# Designing a minibinder for a Bilophila Gp49 family protein

The target is a Gp49 family protein from Bilophila, possibly just one domain of it.

Target sequence: MSDLKTYIGVKRIQAEPQERNGKPGYRVIYGPDGYESWSPKDVFEAAYLPISRPDRLMVDDINDFINASDVHVEKRGEKSTLVEIEFPTGWKDYEVSSCVDPANYDEELGKQYALANIASRLWKTLGFVLQWADHGLKTT

Starting sequence of the 92-residue binder: NKKKAVKAAFFPDGSGGKIAAVLFLVDKETGKKLASMFFLIAIIDPDEDPKENLKKAFEKFFKKYDEELSEKTKEESMEKALELLEKLLEKQ

This is the structural model for those sequences.
């Protein structure tokens, strides 16, 4: 019997579309050693997202992530807009936007303010992931 | 059927100097908003270009709603929105 422990890690890789044996997929290049593999399209796209630059997130990357997400909007009470977003990872985030006077309730405006707040948090979350993928963990 | 129009609305973000754009698919005959897409388009960052970000937002919107929009509508709506964005940026 082995003493298995659970680990997580993240990677930044380079890849290009490549058909193999008539099937769509990607040619994948790992690290500076140039280790190479091929991945079927559905397998690769379940694990990796493109980013527009190798070393930082751009607004376009955040917009792509949001627009790949499922957004649901619901009125709560007389003056609040609840937004639920399910990201491509299956992780959910929530935001509520409210007006002071119920007579000023505007669901679309509430939705957009809520999405702006969600986008700000997403920026920080993905920035954390990119830092880890690019630089790894500090070692002693 | 090319009876749809595009409307853009800009929403200032109170934190971090971001501007959001929402693009609406609109029924020309009723004025009803049929769909929308949200985009961030500006931050204070020398590597970001707000006008280019808005162009990319329109291109993604047009790709999603290609069959609803004429080429004339696409070009006119984007050009009008870029003019509005330029005016907003000049006030900074």
């Amino acid at each position: 019997m082995s003493d298995l422990k659970t680990y997580i890690g993240v990677k930044r890789i380079q890849a290009e579309p490549q058909e193999r044996n008539g099937k769509p997929g990607y040619r994948v290049i790992y690290g500076p050693d140039g280790y190479e593999s091929w991945s079927p399209k559905d397998v690769f796209e379940a694990a990796y997202l493109p980013i527009s630059r190798p070393d930082r997130l751009m607004v376009d990357d955040i917009n792509d992530f949001i627009n790949a997400s499922d957004v649901h909007v619901e009125k709560r009470g007389e003056k609040s807009t609840l937004v639920e977003i399910e990201f491509p990872t299956g992780w959910k985030d929530y935001e509520v936007s409210s007006c002071v006077d119920p007579a000023n309730y505007d669901e679309e405006l509430g939705k957009q303010y809520a999405l702006a707040n969600i986008a700000s948090r997403l920026w920080k979350t993905l920035g954390f992931v990119l830092q880890w993928a690019d630089h790894g963990l500090k070692t002693t | 059927n090319k009876k749809k129009a595009v409307k853009a609305a800009f929403f200032p973000d109170g934190s971090g100097g971001k501007i959001a754009a929402v693009l609406f698919l609109v029924d020309k005959e009723t004025g009803k908003k049929l769909a929308s897409m949200f985009f961030l388009i500006a931050i204070i960052d020398p590597d970001e270009d707000p006008k280019e970000n808005l162009k990319k937002a329109f291109e993604k919107f047009f790709k999603k709603y290609d069959e609803e929009l004429s080429e004339k509508t696409k070009e006119e709506s984007m050009e009008k929105a870029l003019e509005l964005l330029e005016k907003l940026l000049e006030k900074q």

The site spans helical target residues from Val59 to Asn67 and Glu108 to Trp123, plus loop residues Arg53, Arg56 and Met58. All structures and outcomes here are computed, and none has been checked by experiment. Each mutant is compared with the parent sequence, the best design up to that point.

## Lys18Met, Ile43Lys, Asn53Met, Lys60Phe

If the parent sequence acquires these changes, which way is binding predicted to move?

Result: Sharply downward, with no reliable binding pose. In the parent, binder Ile43 rests against target Val59 and Trp123, binder Asn53 touches Val59, and Lys18 grazes target Ser120. Binder Lys60 forms salt bridges with target Asp60 and Asp64, which phenylalanine cannot make. No single change can be blamed, and all are dropped.

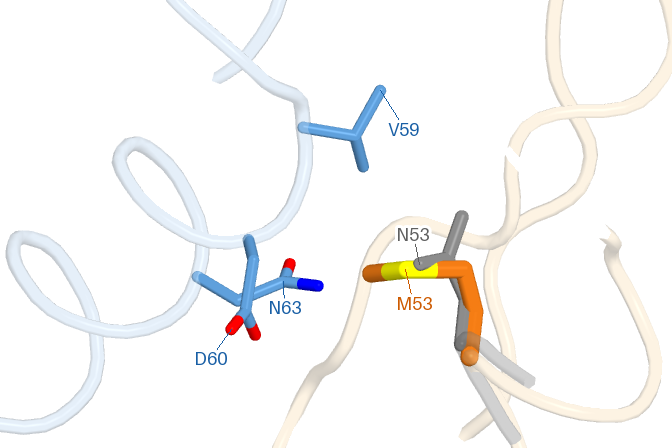
Binder Asn53Met beside target Val59, Asp60 and Asn63, with the old side chain gray, the new orange and target residues blue. Each close-up shows one of several predicted models, with close polar atoms joined by dashes; the text counts only contacts that most of the models share.

## Pro12Tyr, Val22Ser, Met37Gln

Do these changes impair predicted binding?

Result: Yes, severely, and the mutant is discarded. In the parent, binder Pro12 brushes target Tyr113, while strand residues Val22 and Met37 lie against target Gln112 and Asn67. Making both strand residues polar may weaken their packing, but there is no dependable pose to inspect.

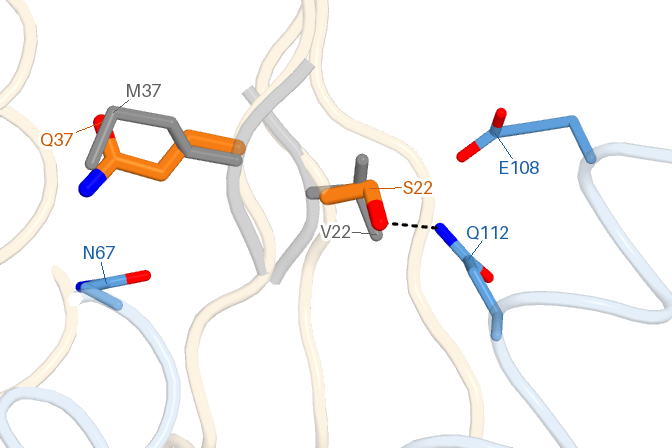
Binder Val22Ser and Met37Gln with target Asn67, Glu108 and Gln112.

## Pro12Tyr, Phe38Leu, Phe39Tyr, Ile43Leu

Up, down or flat: how does this mutant affect modelled binding?

Result: Far down, so the parent stays. Binder Phe38, on the third strand, normally contacts target Ile66, Leu115 and Ala116, and Phe39 meets target Asn63. The smaller leucine may underfill that nonpolar patch, although the mutant cannot be placed confidently and the other changes could be responsible.

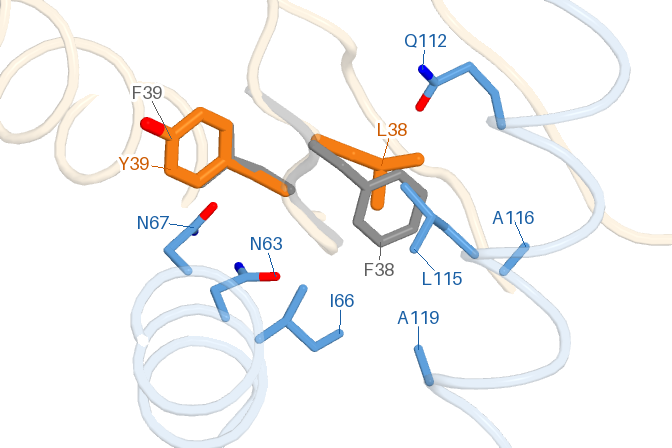
Binder Phe38Leu and Phe39Tyr, overlaid on the parent's pose, near target Asn63, Ile66, Leu115 and Ala116.

## Ile43Asp

Is the expected effect on affinity positive, negative or null?

Result: Strongly negative, and the change is rejected. No convincing pose emerges. In the parent, this binder loop residue covers target Val59 and Trp123, nonpolar side chains that probably cannot compensate a carboxylate for losing its surrounding water.

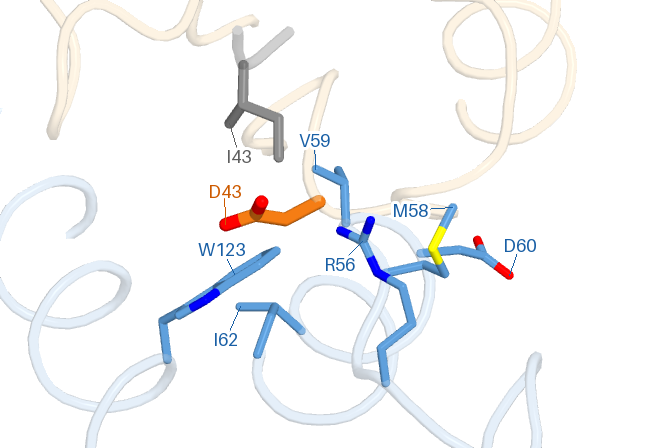
Binder Ile43Asp, overlaid on the parent's pose, near target Val59 and Trp123.

## Ile43Lys

Suppose the parent takes lysine here. Where does predicted binding go?

Result: Downward, though less steeply than with aspartate. Lys43 keeps no stable target contact. Binder Asp47 also loses its salt bridge to target Arg53, while binder Lys18 gains a hydrogen bond to target Ser120. Charge of either sign seems ill suited to this spot, and isoleucine stays.

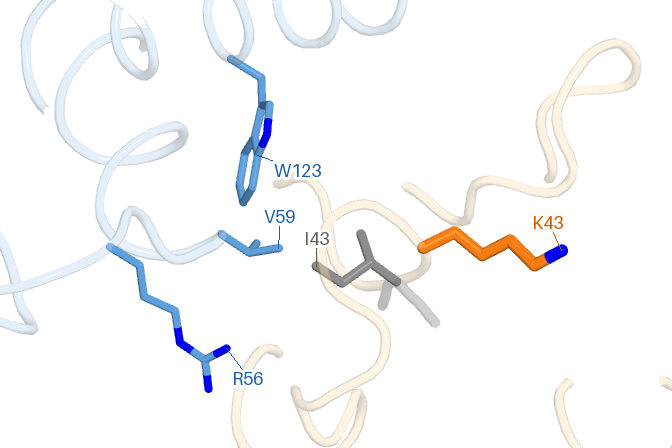
Binder Ile43Lys with target Arg56, Val59 and Trp123.

## Ala21Gly

Does this change weaken computed binding?

Result: No, it improves it, and the mutant becomes the parent sequence. On the binder's second strand, Ala21 has no lasting target contact, and Gly21 only skims target Gln112. Binder Phe39 meanwhile loosens against target Asn63. These contacts do not explain the gain.

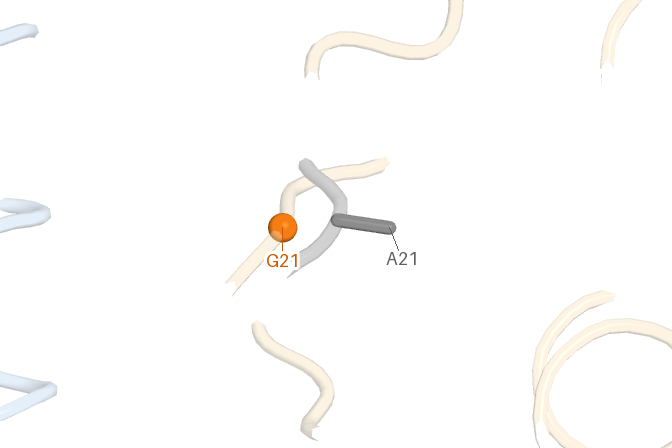
Binder Ala21Gly, with no target residue close enough to draw.

## Asp13Lys, Ile44Asp, Asn53Thr, Ala57Gln

Does predicted binding go up, go down or stay flat?

Result: Up, and all four changes carry forward. Binder positions 13 and 57 previously had no steady contacts. Now Lys13, in a loop, leans on target Ala116, and Gln57, on the first helix, hydrogen-bonds to target Asp60 and rests on Asn63. Glutamine's longer reach and amide group plausibly suit this polar surface.

Binder Thr53 touches target Val59 more lightly than asparagine did, binder Ala42 gains contact with Val59, and position 44 remains unengaged. The credit belongs to the group.

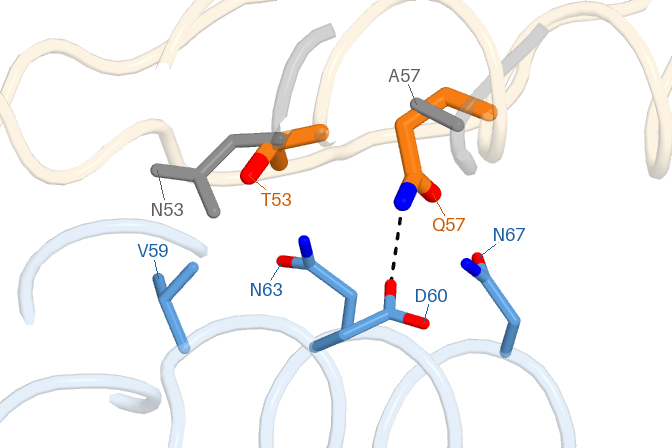
Binder Ala57Gln and Asn53Thr with target Val59, Asp60, Asn63 and Asn67.

## Leu40Phe, Asp47Glu, Glu48Lys

Is the modelled effect on affinity positive, negative or null?

Result: Heavily negative, so none is kept. Binder Leu40 contacts target Val59 and Ala119, whereas Phe40 leaves Val59 and adds Ile62, Ser120 and Trp123. Binder Glu47 preserves the salt bridges to target Arg53 and Arg56. Binder Lys48 pairs with target Asp60 but gives up glutamate's hydrogen bond to the Val59 backbone.

Binder Met37 and the Phe38 backbone both lose their hold on target Asn67. The new contacts may come at the cost of displacing the third strand.

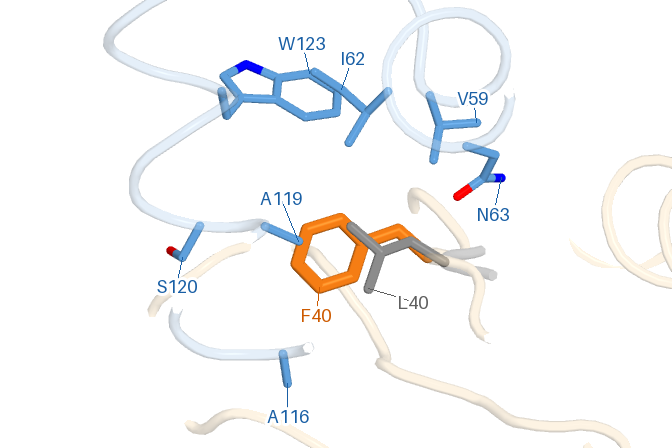
Binder Leu40Phe among target Val59, Ile62, Ala119, Ser120 and Trp123.

## Phe24Leu, Phe39Arg, Lys56Ala

With these changes in the parent, which direction would computed binding take?

Result: Downward, and the parent is retained. Binder position 24 still lies on target Glu108, while positions 39 and 56 still graze target Asn63 and Asp60, respectively. Binder Lys60 loses its salt bridge to Asp60, but binder Gln57 gains hydrogen bonds to target Asp64 and Asn67. This mixed picture leaves the decline unexplained.

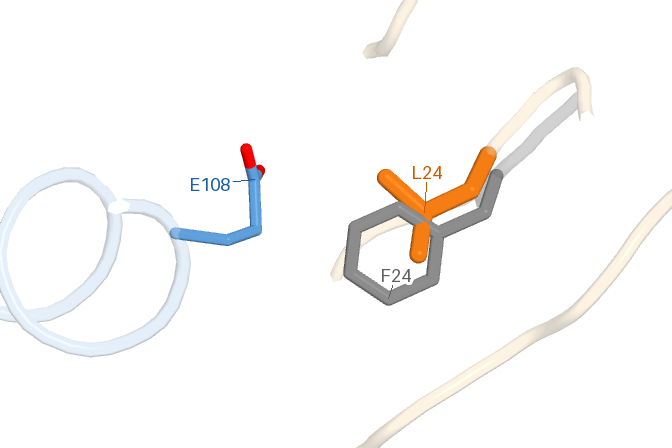
Binder Phe24Leu beside target Glu108.

## Glu90Lys

Does this change harm expected binding?

Result: No, it is left about the same, and the parent stands. Neither residue at this position on the binder's second helix engages the target. A salt bridge appears between binder Glu48 and target Arg56, without evident benefit.

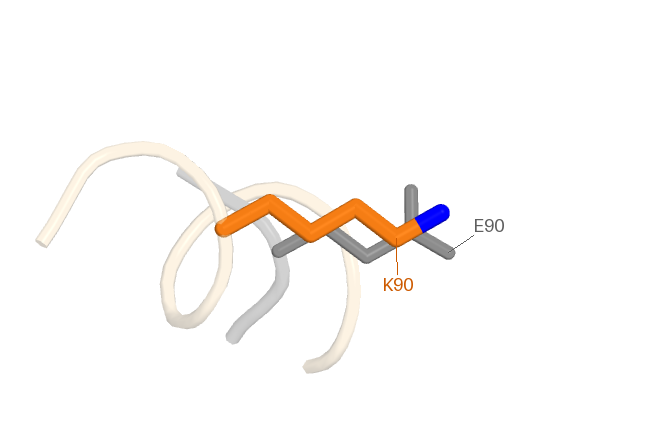
Binder Glu90Lys, with no target residue within drawing range.

## Lys13Leu, Leu40Lys, Glu48Asp

Up, down or flat: what is predicted for binding?

Result: Steeply down, with no trustworthy pose, and the changes are abandoned. Binder position 13 had touched target Ala116. Lys40 would put a charge where leucine meets target Val59 and Ala119, and the shorter Asp48 might not reach the Val59 backbone. Either could contribute, but neither is tested alone.

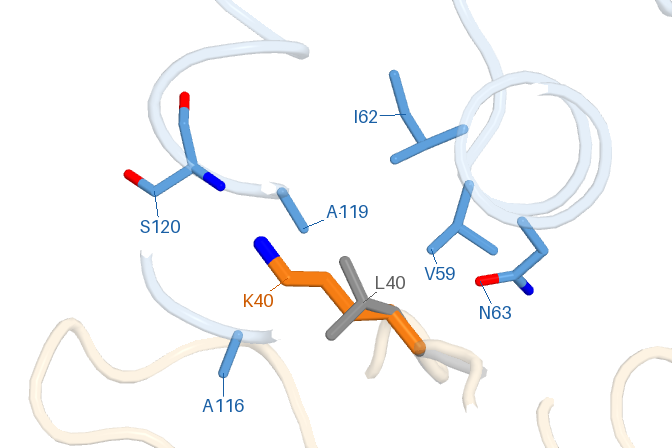
Binder Leu40Lys, overlaid on the parent's pose, near target Val59, Ile62, Asn63 and Ala119.

## Lys7Val

Is the computed effect on affinity positive, negative or null?

Result: Essentially null, so lysine remains. This position on the binder's first strand has no persistent target contact before or after, which probably explains its tolerance.

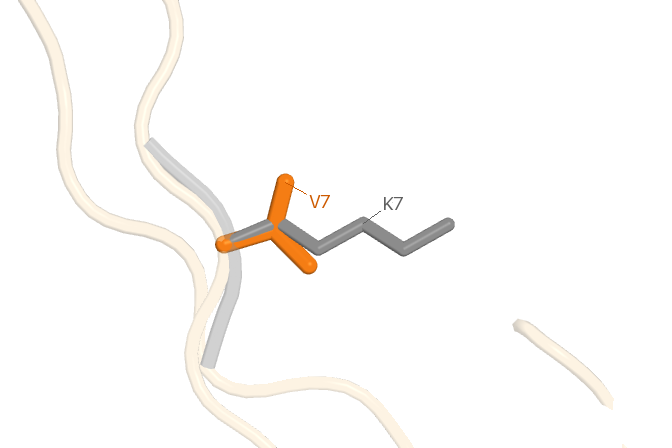
Binder Lys7Val, with no target residue near enough to show.

## Lys13Ile, Asp45Gln, Asp47Ser, Glu48Lys

If the parent adopts these changes, how should predicted binding shift?

Result: Far downward, and the mutant is set aside. Binder Ile13 still meets target Ala116, but the acidic loop loses its salt bridges from Asp45 to target Arg56 and from Asp47 to target Arg53 and Arg56. Binder Gln45 instead hydrogen-bonds to the backbone of target Leu57 and Val59.

Binder Lys48 again trades the Val59 backbone bond for a salt bridge to target Asp60, and binder Phe38 again loses its backbone bond to target Asn67. The replacements apparently cannot make up for what is lost.

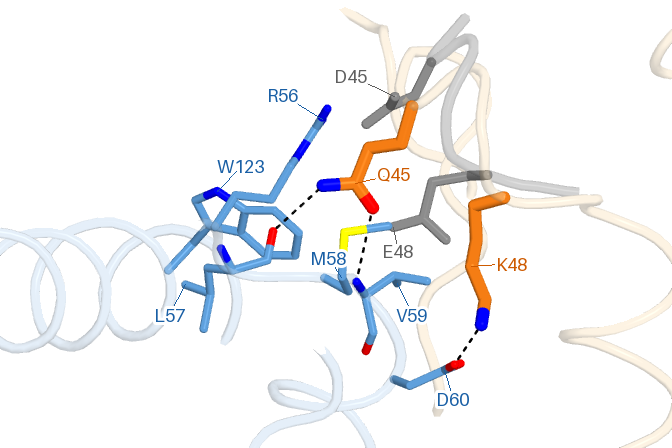
Binder Glu48Lys and Asp45Gln with target Arg56, Leu57, Met58, Val59 and Asp60.

## Ala20Ile, Phe39Leu, Glu90Lys

Do these changes reduce modelled binding?

Result: No, they strengthen it, and all three enter the parent sequence. On the binder's second strand, Ala20 only brushes target Ala116, whereas Ile20 nestles against Gln112, Tyr113 and Ala116. Binder Leu39 grazes target Asn63 as phenylalanine did. Elsewhere, binder Gln57 gains a hydrogen bond to target Asp64, while binder Leu40 leaves target Ala119 and binder Lys60 leaves target Asp60.

Glu90Lys made little difference alone. Isoleucine's added nonpolar bulk is the likeliest explanation, though it cannot be separated from Phe39Leu.

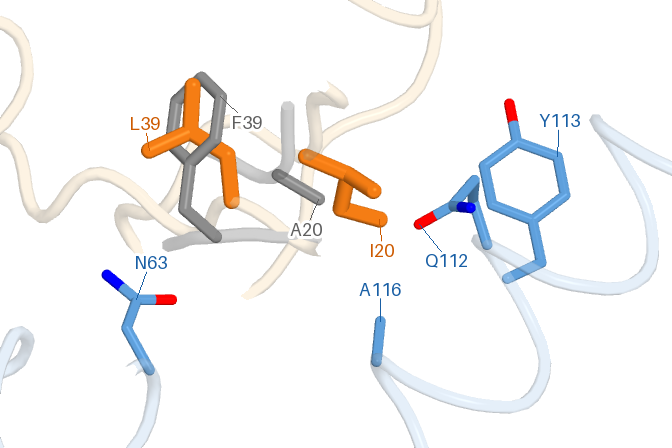
Binder Ala20Ile and Phe39Leu with target Asn63, Gln112, Tyr113 and Ala116.

## Lys3Asp, Ala42Gln, Lys55Glu

Is expected binding up, down or flat?

Result: Roughly flat, so the parent is unchanged. Binder positions 3 and 55 stay unengaged. At position 42 on the third strand, glutamine touches target Val59 as alanine does, suggesting room for a longer side chain but little reward.

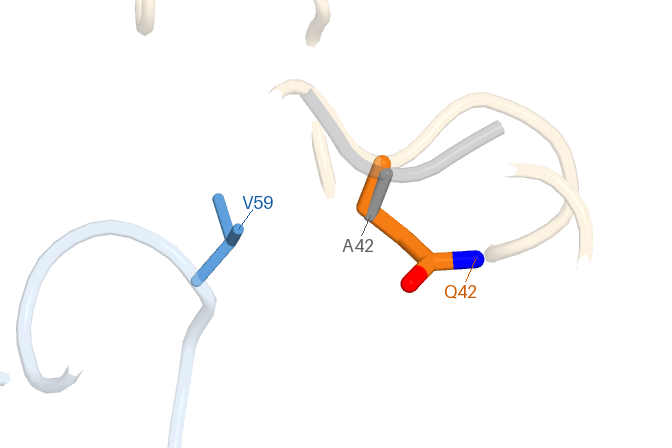
Binder Ala42Gln beside target Val59.

## Phe24His

Is the predicted effect on affinity positive, negative or null?

Result: Close to null, and phenylalanine stays. Both rings at binder position 24 lie against target Glu108, so this contact seems to accept a smaller, more polar ring.

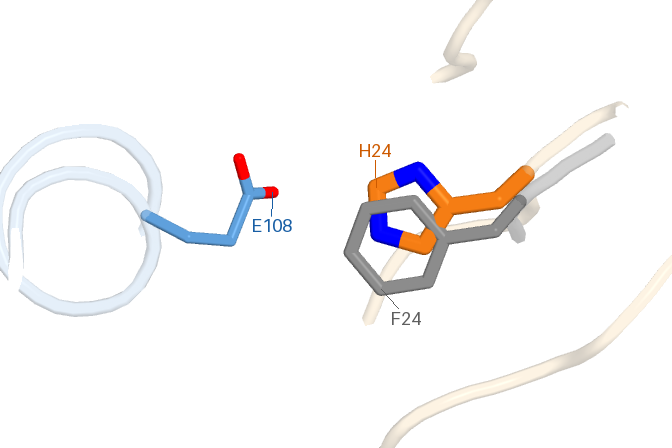
Binder Phe24His beside target Glu108.

## What the target wants from a binder

The best design carries Asp13Lys, Ala20Ile, Ala21Gly, Phe39Leu, Ile44Asp, Asn53Thr, Ala57Gln and Glu90Lys. It is predicted to bind far better than the start, with a confidently modelled interface.

Final sequence: NKKKAVKAAFFPKGSGGKIIGVLFLVDKETGKKLASMFLLIAIDDPDEDPKETLKKQFEKFFKKYDEELSEKTKEESMEKALELLEKLLKKQ

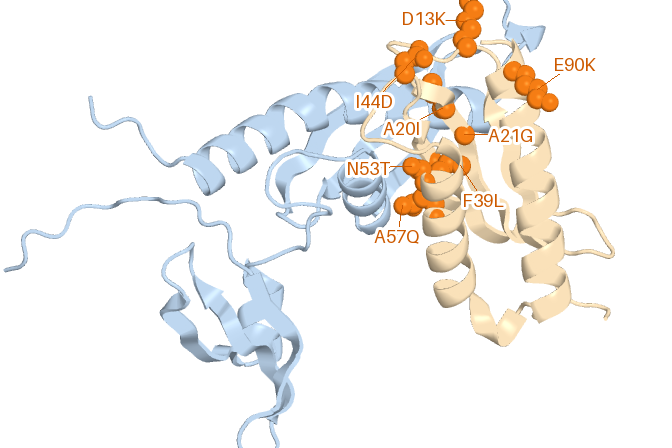
The final complex, with the target pale blue, the binder pale orange and side chains differing from the start as orange spheres.

The predictions favor nonpolar side chains on the binder's strands. Phe38 covers target Ile66, Leu115, Ala116 and Ala119, and Leu40 meets target Val59, while their backbones hydrogen-bond to target Asn67 and Asn63, respectively. Binder Phe11, Ile20 and Val22 gather around target Gln112.

They also favor an acidic binder loop, with Asp45 and Asp47 facing the target's arginines and Glu48 bonding to its Val59 backbone. On the binder's first helix, hydrogen-bond donors suit target Asp60 and Asp64: Gln57 reaches both, and Lys60 pairs with Asp64. Much of this rests on grouped changes and modelled contacts.

The clearest thing to avoid is charge at binder position 43, judging by single changes to the starting design, although Ile43 is not among the final design's main contacts. With less certainty, the predictions also discourage stripping the loop's acids or putting a bulky or charged residue at binder position 40.